Student: The target is ribosomal RNA small subunit methyltransferase E, a bacterial enzyme. The site is a patch of helices and loops where hydrophobic side chains lie among charged ones.

Target sequence: MSRPPRFILAAPPSADGVATLSGGEMRHLRDVMRLRAGAELTVLAPDGVEYVAQVAGFEGNKAMLLISSKRPRKALPPLILAAAIIKGPRMDFLVEKAAELGATELWPVMCARGVVRSPGGERIARWRRLVEAATKQSLVPAKMEIRNPLSFADLVKTAPRDTLRVLCTPGGEPLGALARRAKPRSIMLVVGPEGDFERTELETAREEGFVAARLGPTRLRSETAALAALAIVGEALDEFGEGD

Starting minibinder, 66 residues: MEKEREELLKIFDELEDRYFDDYGDGKPEEFQELIEKNIKKSKKEKGLQMLFTIFEEILEKEKKKR

Computed backbone of the complex, before any changes:
């Protein structure tokens, strides 16, 4: 709660470094947050840039702002989520929120114990549209790439060798501790279906250098595990996350 | 530490079920209060705190649709 309040701009600041808030944003600033001239705030512009600004004053139904600087955004390291394909709105939720949580790629995986075998092109196109919408609304700086669906065997064979490749499974080391200790430049998080991985899937992955890590001893829904893994790793790899 | 993290994940998992199964029938005030409580409770686990803010954002979007 030590950060300045955040507001949304309807248009980018002018070339002279002036911006205005009107309507609901102005009323929130003035009446709810009770900010006055000289107060500091941050504003999110439609181009995805954050600015630091001060209230210059009020004219009519508008709050006038002076931009003092751009706020740099720290990019997360590449985060690849390789997730078992699940059905219906839960997969849509996973896709949307993974993009918002900063996953840089989503690899949809067909696991032995998974319910969905091979999604059609219309499902893939739908997921890509969900990512585009999430990217615009969340103001993340880059769009998550969705790969074509692949089998677990193909995942293991094609996973980048210069990536820390993690199987999320109940028996492994705590995921956050692994990420903080290893400090990888790139990480792949593999999350299986609710039925977990088959023993042969685990053996094959281990032979190819994947390491096990756990979220906790409690079994989680597949989409919950995926989002939790992203959040845990995102925090662990952001060296300033606990300080912010 | 590990027990507190596991409790938060279980709570998040239950909130997700409520969202998909019971959202229209729930009491919005109680749901919002539970989210706010767990955002505060998860302060030492900033990654997990972000998960609870997902539902806070969803509630804000639903209010704007009205």
């Amino acid at each position: 709660m030590s950060r300045p309040p955040r507001f949304i701009l309807a248009a980018p600041p002018s070339a002279d470094g002036v911006a205005t808030l009107s309507g609901g944003e102005m009323r929130h600033l003035r009446d709810v947050m009770r900010l006055r001239a000289g107060a500091e705030l941050t504003v999110l512009a439609p181009d995805g840039v954050e600015y630091v600004a001060q209230v210059a004053g009020f004219e009519g139904n508008k709050a006038m702002l002076l931009i003092s600087s751009k706020r740099p955004r720290k990019a997360l390291p590449p985060l690849i989520l390789a997730a078992a394909i699940i059905k219906g709105p839960r997969m849509d939720f996973l896709v949307e929120k993974a993009a918002e949580l900063g996953a840089t790629e989503l690899w949809p995986v067909m696991c032995a114990r998974g319910v969905v075998r091979s999604p059609g092109g219309e499902r893939i196109a739908r997921w890509r549209r969900l990512v585009e919408a999430a990217t615009k609304q969340s103001l993340v700086p880059a769009k998550m790439e969705i790969r074509n669906p692949l089998s677990f065997a193909d995942l293991v064979k094609t996973a980048p060798r210069d990536t820390l490749r993690v199987l999320c499974t109940p028996g492994g080391e705590p995921l956050g501790a692994l990420a903080r200790r290893a400090k990888p430049r790139s990480i792949m998080l593999v999350v299986g279906p609710e039925g977990d991985f088959e023993r042969t899937e685990l053996e094959t992955a281990r032979e190819e250098g994947f390491v096990a890590a756990r979220l906790g001893p409690t079994r989680l829904r597949s989409e919950t595990a995926a989002l939790a893994a992203l959040a845990i790793v995102g925090e662990a790899l952001d060296e300033f996350g606990e300080g912010d | 530490m590990e027990k507190e993290r596991e409790e938060l994940l279980k709570i998040f998992d239950e909130l997700e079920d409520r969202y998909f199964d019971d959202y229209g029938d729930g009491k919005p005030e109680e749901f919002q209060e539970l989210i706010e409580k767990n955002i505060k409770k998860s302060k030492k686990e900033k990654g997990l705190q972000m998960l609870f803010t997902i539902f806070e954002e969803i509630l804000e979007k639903e209010k704007k649709k009205r």

How does the binder sit there?

Tutor: All structures and binding verdicts here come from computation, with no measurements behind them. Binder helix 1 runs past target L215, L220, R221 and T224, the following loop reaches target P89, R90 and F93, and helix 3 lies against target F93, K97, L101 and the helix bearing A228. Each mutant is compared with the template, meaning the best design so far.

Student: What happens with D13E, E16Y and F20Y together?

Tutor: The mutant ranks worse. In helix 1, binder D13 and E16 both hydrogen-bond to target T224, while loop residue F20 rests against target P89, R90 and F93. The mutant cannot be placed reliably, and no single mutation can be blamed.

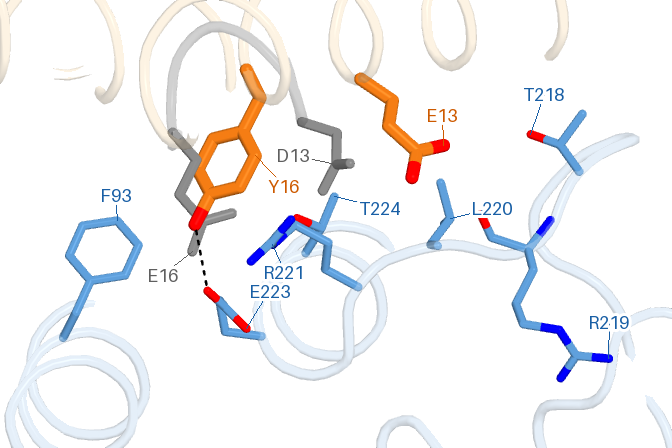
E16Y and D13E near target F93, R221, E223 and T224, with old side chains gray, new ones orange and target residues blue. Here and below, any dashes link polar atoms that lie close in one sampled model; the text follows the consensus of the predictions, so the two can differ.

Student: How about F31K, in helix 2?

Tutor: Predicted affinity is lower. Binder F31 makes no consistent contact with the target, so contacts do not explain this. Trading an aromatic ring for a charge may disturb the binder's own fold.

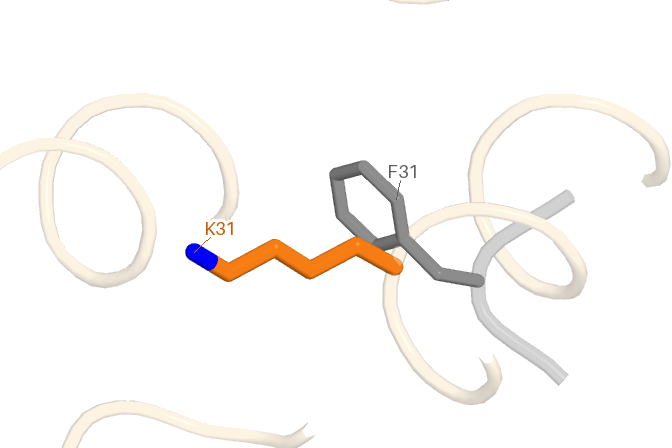
F31K, with no target residue near enough to draw.

Student: And I35M, in the same helix?

Tutor: It underperforms in silico. Binder I35 also lacks a lasting target contact. Perhaps flexible methionine supports the helical bundle less well than branched isoleucine.

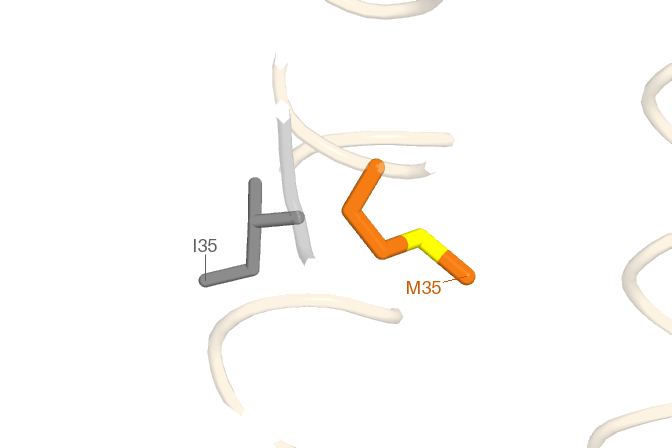
I35M, with no target residue within drawing range.

Student: What do E16K, D17F and F20E do?

Tutor: They bring a large predicted loss, with no dependable pose. Binder D17 forms salt bridges with target R90 and R221, which phenylalanine cannot make. F20E removes a ring from target F93, and E16K puts a positive charge near those arginines. Any of these could contribute.

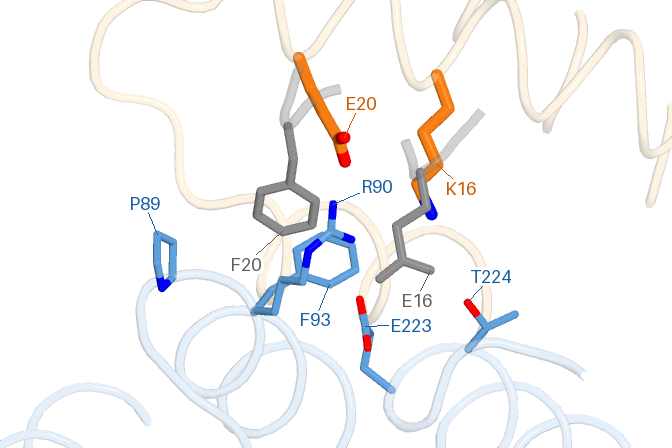
E16K and F20E laid onto the template's pose, beside target P89, R90, F93, E223 and T224.

Student: What about I54Y, in helix 3?

Tutor: It ranks far worse. Binder I54 nestles against target F93 and K97. The mutant's placement is uncertain, but tyrosine's long, rigid ring may not fit that space.

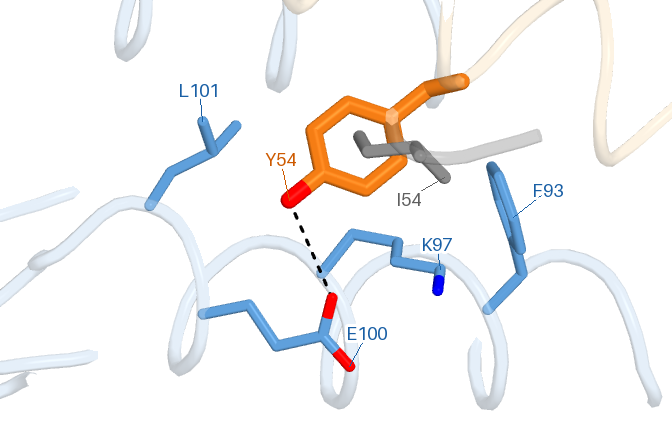
I54Y among target F93, K97, E100 and L101.

Student: How does L51Q fare?

Tutor: Predicted affinity is much lower, and no convincing pose emerges. Binder L51, in helix 3, occupies a hydrophobic patch of target L101, L227, A228 and A231. A glutamine amide would probably shed water there without finding hydrogen-bond partners.

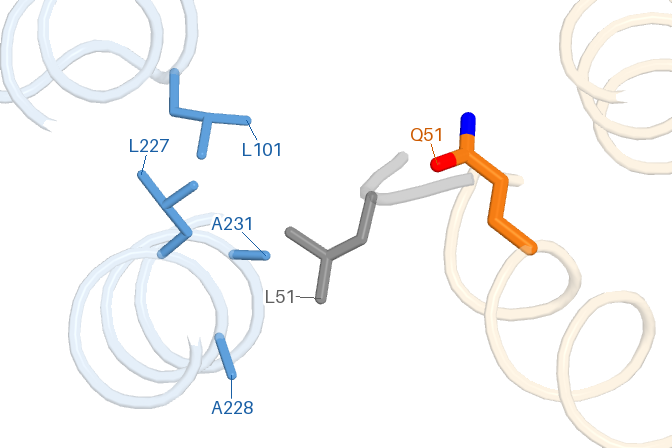
L51Q overlaid on the template's pose, with target L101, L227, A228 and A231.

Student: And L51W?

Tutor: That is also a large predicted loss, without a trustworthy pose. Tryptophan is hydrophobic but much bulkier than leucine. Together with L51Q, it suggests that this patch selects for both size and nonpolar character.

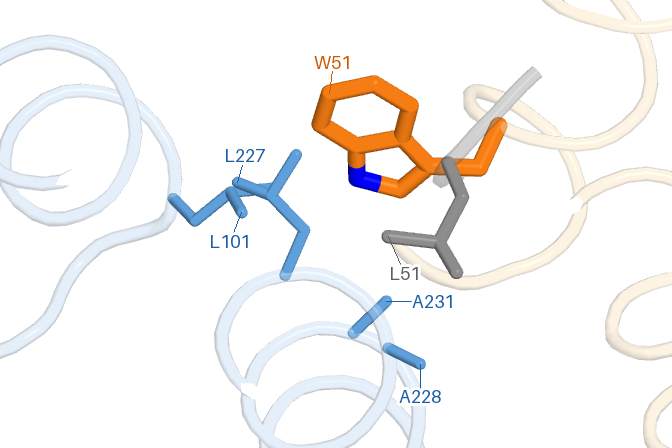
L51W beside target L101, L227, A228 and A231.

Student: What comes of E6K, E16Y and K61E?

Tutor: The mutant underperforms in silico. In helix 1, binder E6 leans on target P217 and E16 hydrogen-bonds to target T224, while K61 in helix 3 only grazes target Q137. With two charge reversals, a new ring and an unresolved pose, the cause stays open.

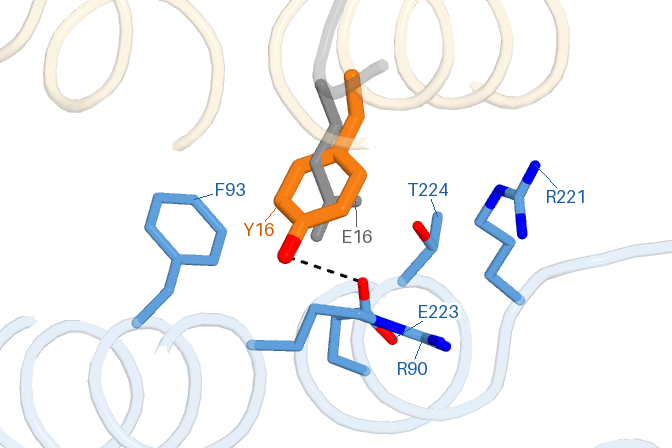
E16Y near target R90, F93, R221, E223 and T224.

Student: What about D13L, E16Q and D21A?

Tutor: Together they rank far worse, and the binding mode is unclear. Leucine cannot keep binder D13's hydrogen bond to target T224, a plausible cost. However, E16Q alters another partner of T224, and D21A removes a loop charge at the fringe of target R90, so the effects cannot be separated.

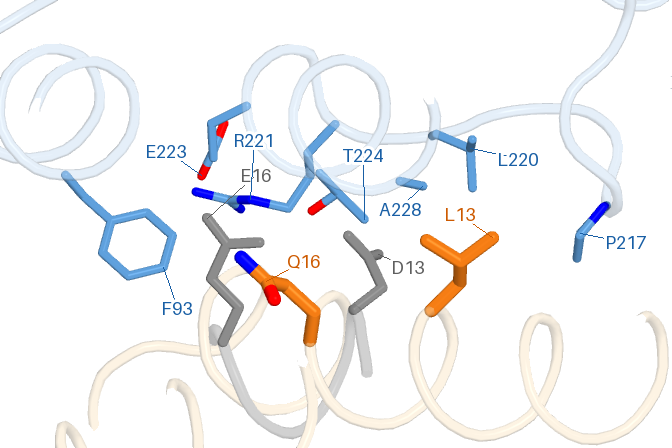
E16Q and D13L with target F93, L220, R221, E223 and T224.

Student: And E16Y alone?

Tutor: It gives a predicted gain and becomes the template. Binder E16 touches target F93 and hydrogen-bonds to T224, but sits near the like charge of target E223. Y16 instead hydrogen-bonds to target E223 and R90 and lies against F93, R221 and T224, although binder D13 loses its packing with T224. Relieved repulsion and broader contact likely explain the gain. The earlier losses involving E16Y therefore seem to stem from the accompanying mutations.

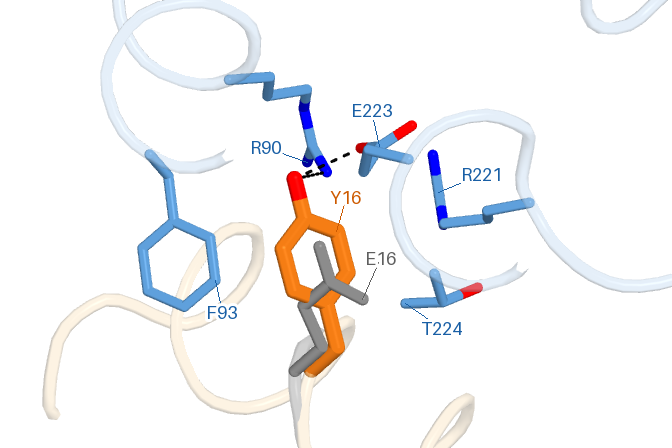
E16Y surrounded by target R90, F93, R221, E223 and T224.

Student: From that template, what does Y16D do?

Tutor: Predicted affinity falls sharply, leaving no reliable pose. Aspartate gives up the ring's contacts and returns a negative charge to the neighbourhood of target E223, which fits the same reasoning.

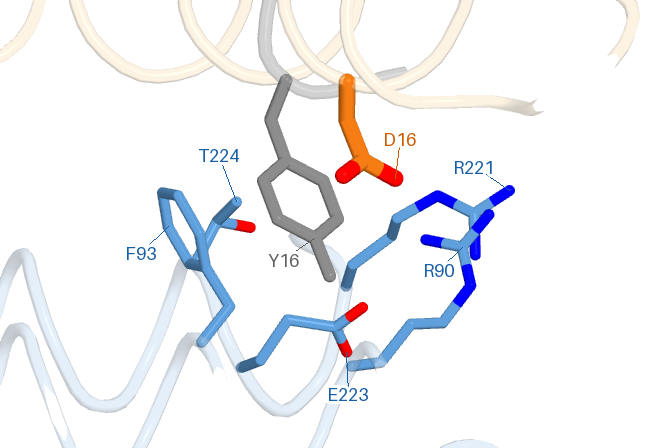
Y16D laid onto the template's pose, near target R90, F93, R221, E223 and T224.

Student: How about L9F, in helix 1?

Tutor: It underperforms by a wide margin in silico. Binder L9 rests on target L215. The mutant's contacts are uncertain, but a broad aromatic ring may crowd that target loop.

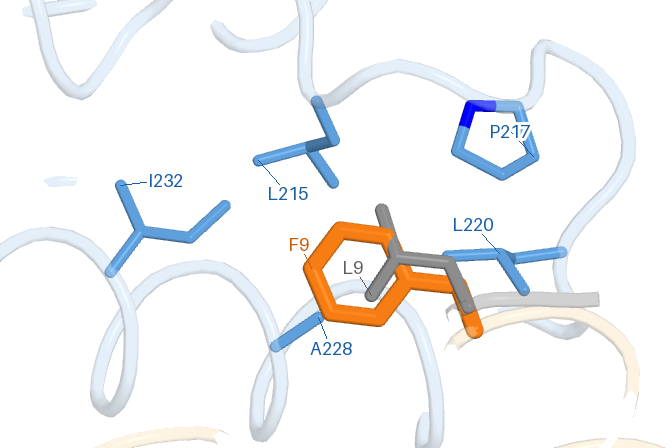
L9F beside target L215, P217, L220, A228 and I232.

Student: What about E2R, L9M and L51R?

Tutor: The result is a large predicted loss with no settled pose. Binder E2, early in helix 1, merely brushes target P174, L9 meets target L215, and L51 covers target L227, A228 and A231. Burying arginine's charge in that patch is the likeliest problem, given the other L51 mutants, though it is not isolated here.

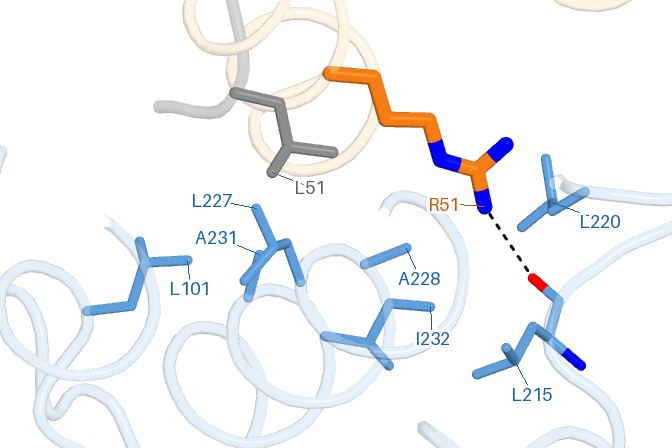
L51R among target L101, L227, A228, A231 and I232.

Student: And F20D, in the loop?

Tutor: It ranks far worse. Binder D20 forms a salt bridge with target R221, but the ring's contacts with target P89, R90 and F93 disappear. The binder shifts, separating its L9 from target L215, loosening its D13 from target R221 and breaking its Y16 hydrogen bond to target R90. The ring apparently anchors the pose in a way the salt bridge cannot.

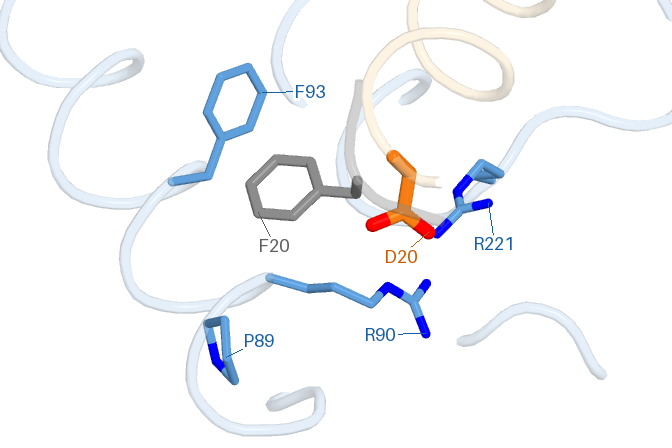
F20D with target P89, R90, F93 and R221.

Student: What does I58F do, in helix 3?

Tutor: It outperforms the template by far in silico and replaces it. Binder I58 touches target F93, whereas F58 reaches both F93 and K97. A flat ring plausibly suits an aromatic neighbour and lysine's hydrocarbon stem. Salt bridges also appear from binder D17 to target R90 and from binder K61 to target E96. In exchange, binder D13 and Y19 lose packing against target R221 and F93 respectively, and Y16 loses its hydrogen bond to target R90.

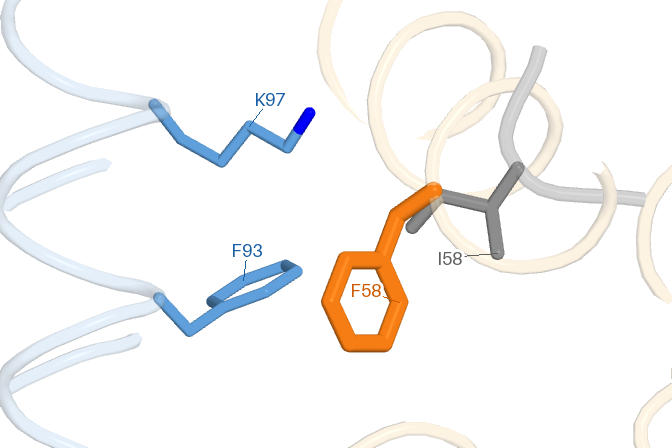
I58F next to target F93 and K97.

Student: What happens with D21N, M50R and I54L?

Tutor: Predicted affinity is higher, so these mutations are carried forward. In the loop, binder N21 skims target R90 as D21 does. In helix 3, R50 keeps methionine's contact with target L101, probably through its long stem. L54 also keeps L101 while exchanging target K97 for E100. Elsewhere, binder D13 gains a salt bridge with target R221, binder E57 is no longer near the like charge of target E100, and binder L51 loses target A231. Better charge pairing may help, but no one mutation earns the credit.

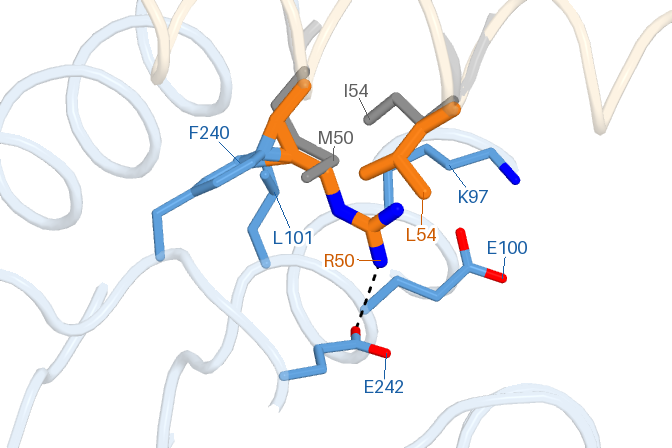
I54L and M50R near target K97, E100, L101, F240 and E242.

Student: Which design comes out best overall?

Tutor: The one carrying E16Y, D21N, M50R, I54L and I58F. It ranks far better than the start, and its interface is confidently predicted.

Its sequence: MEKEREELLKIFDELYDRYFNDYGDGKPEEFQELIEKNIKKSKKEKGLQRLFTLFEEFLEKEKKKR

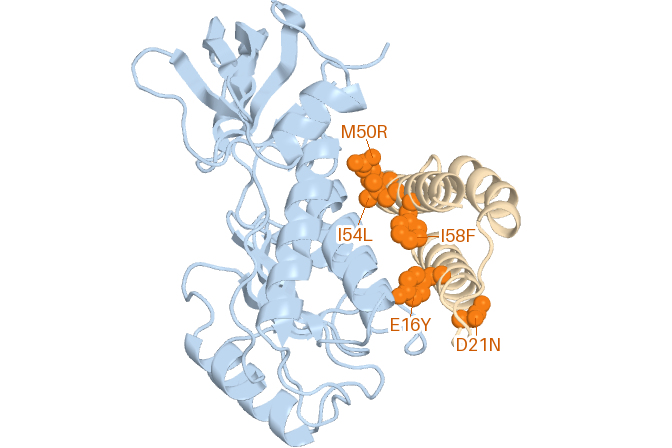
The final complex, with the target pale blue, the binder pale orange and side chains that differ from the start as orange spheres.

Student: So what does this target want from a binder?

Tutor: The predictions favor aromatic rings around target F93, supplied by binder Y16, F20, F55 and F58, with Y16 also hydrogen-bonding to target E223. They favor medium-sized aliphatic side chains at binder position 9, against target L215 and L220, at 51, against target L227 and A228, and at 54, against target L101. The best design also keeps acidic D13 and D17 facing target R221, with D17 reaching R90 too, although neither position is varied alone.

The modelled losses argue against acids at binder positions 16 and 20, bulky rings at 9, 51 and 54, and polar side chains at 51. They also suggest keeping binder F31 and I35, which may support the fold that presents this interface.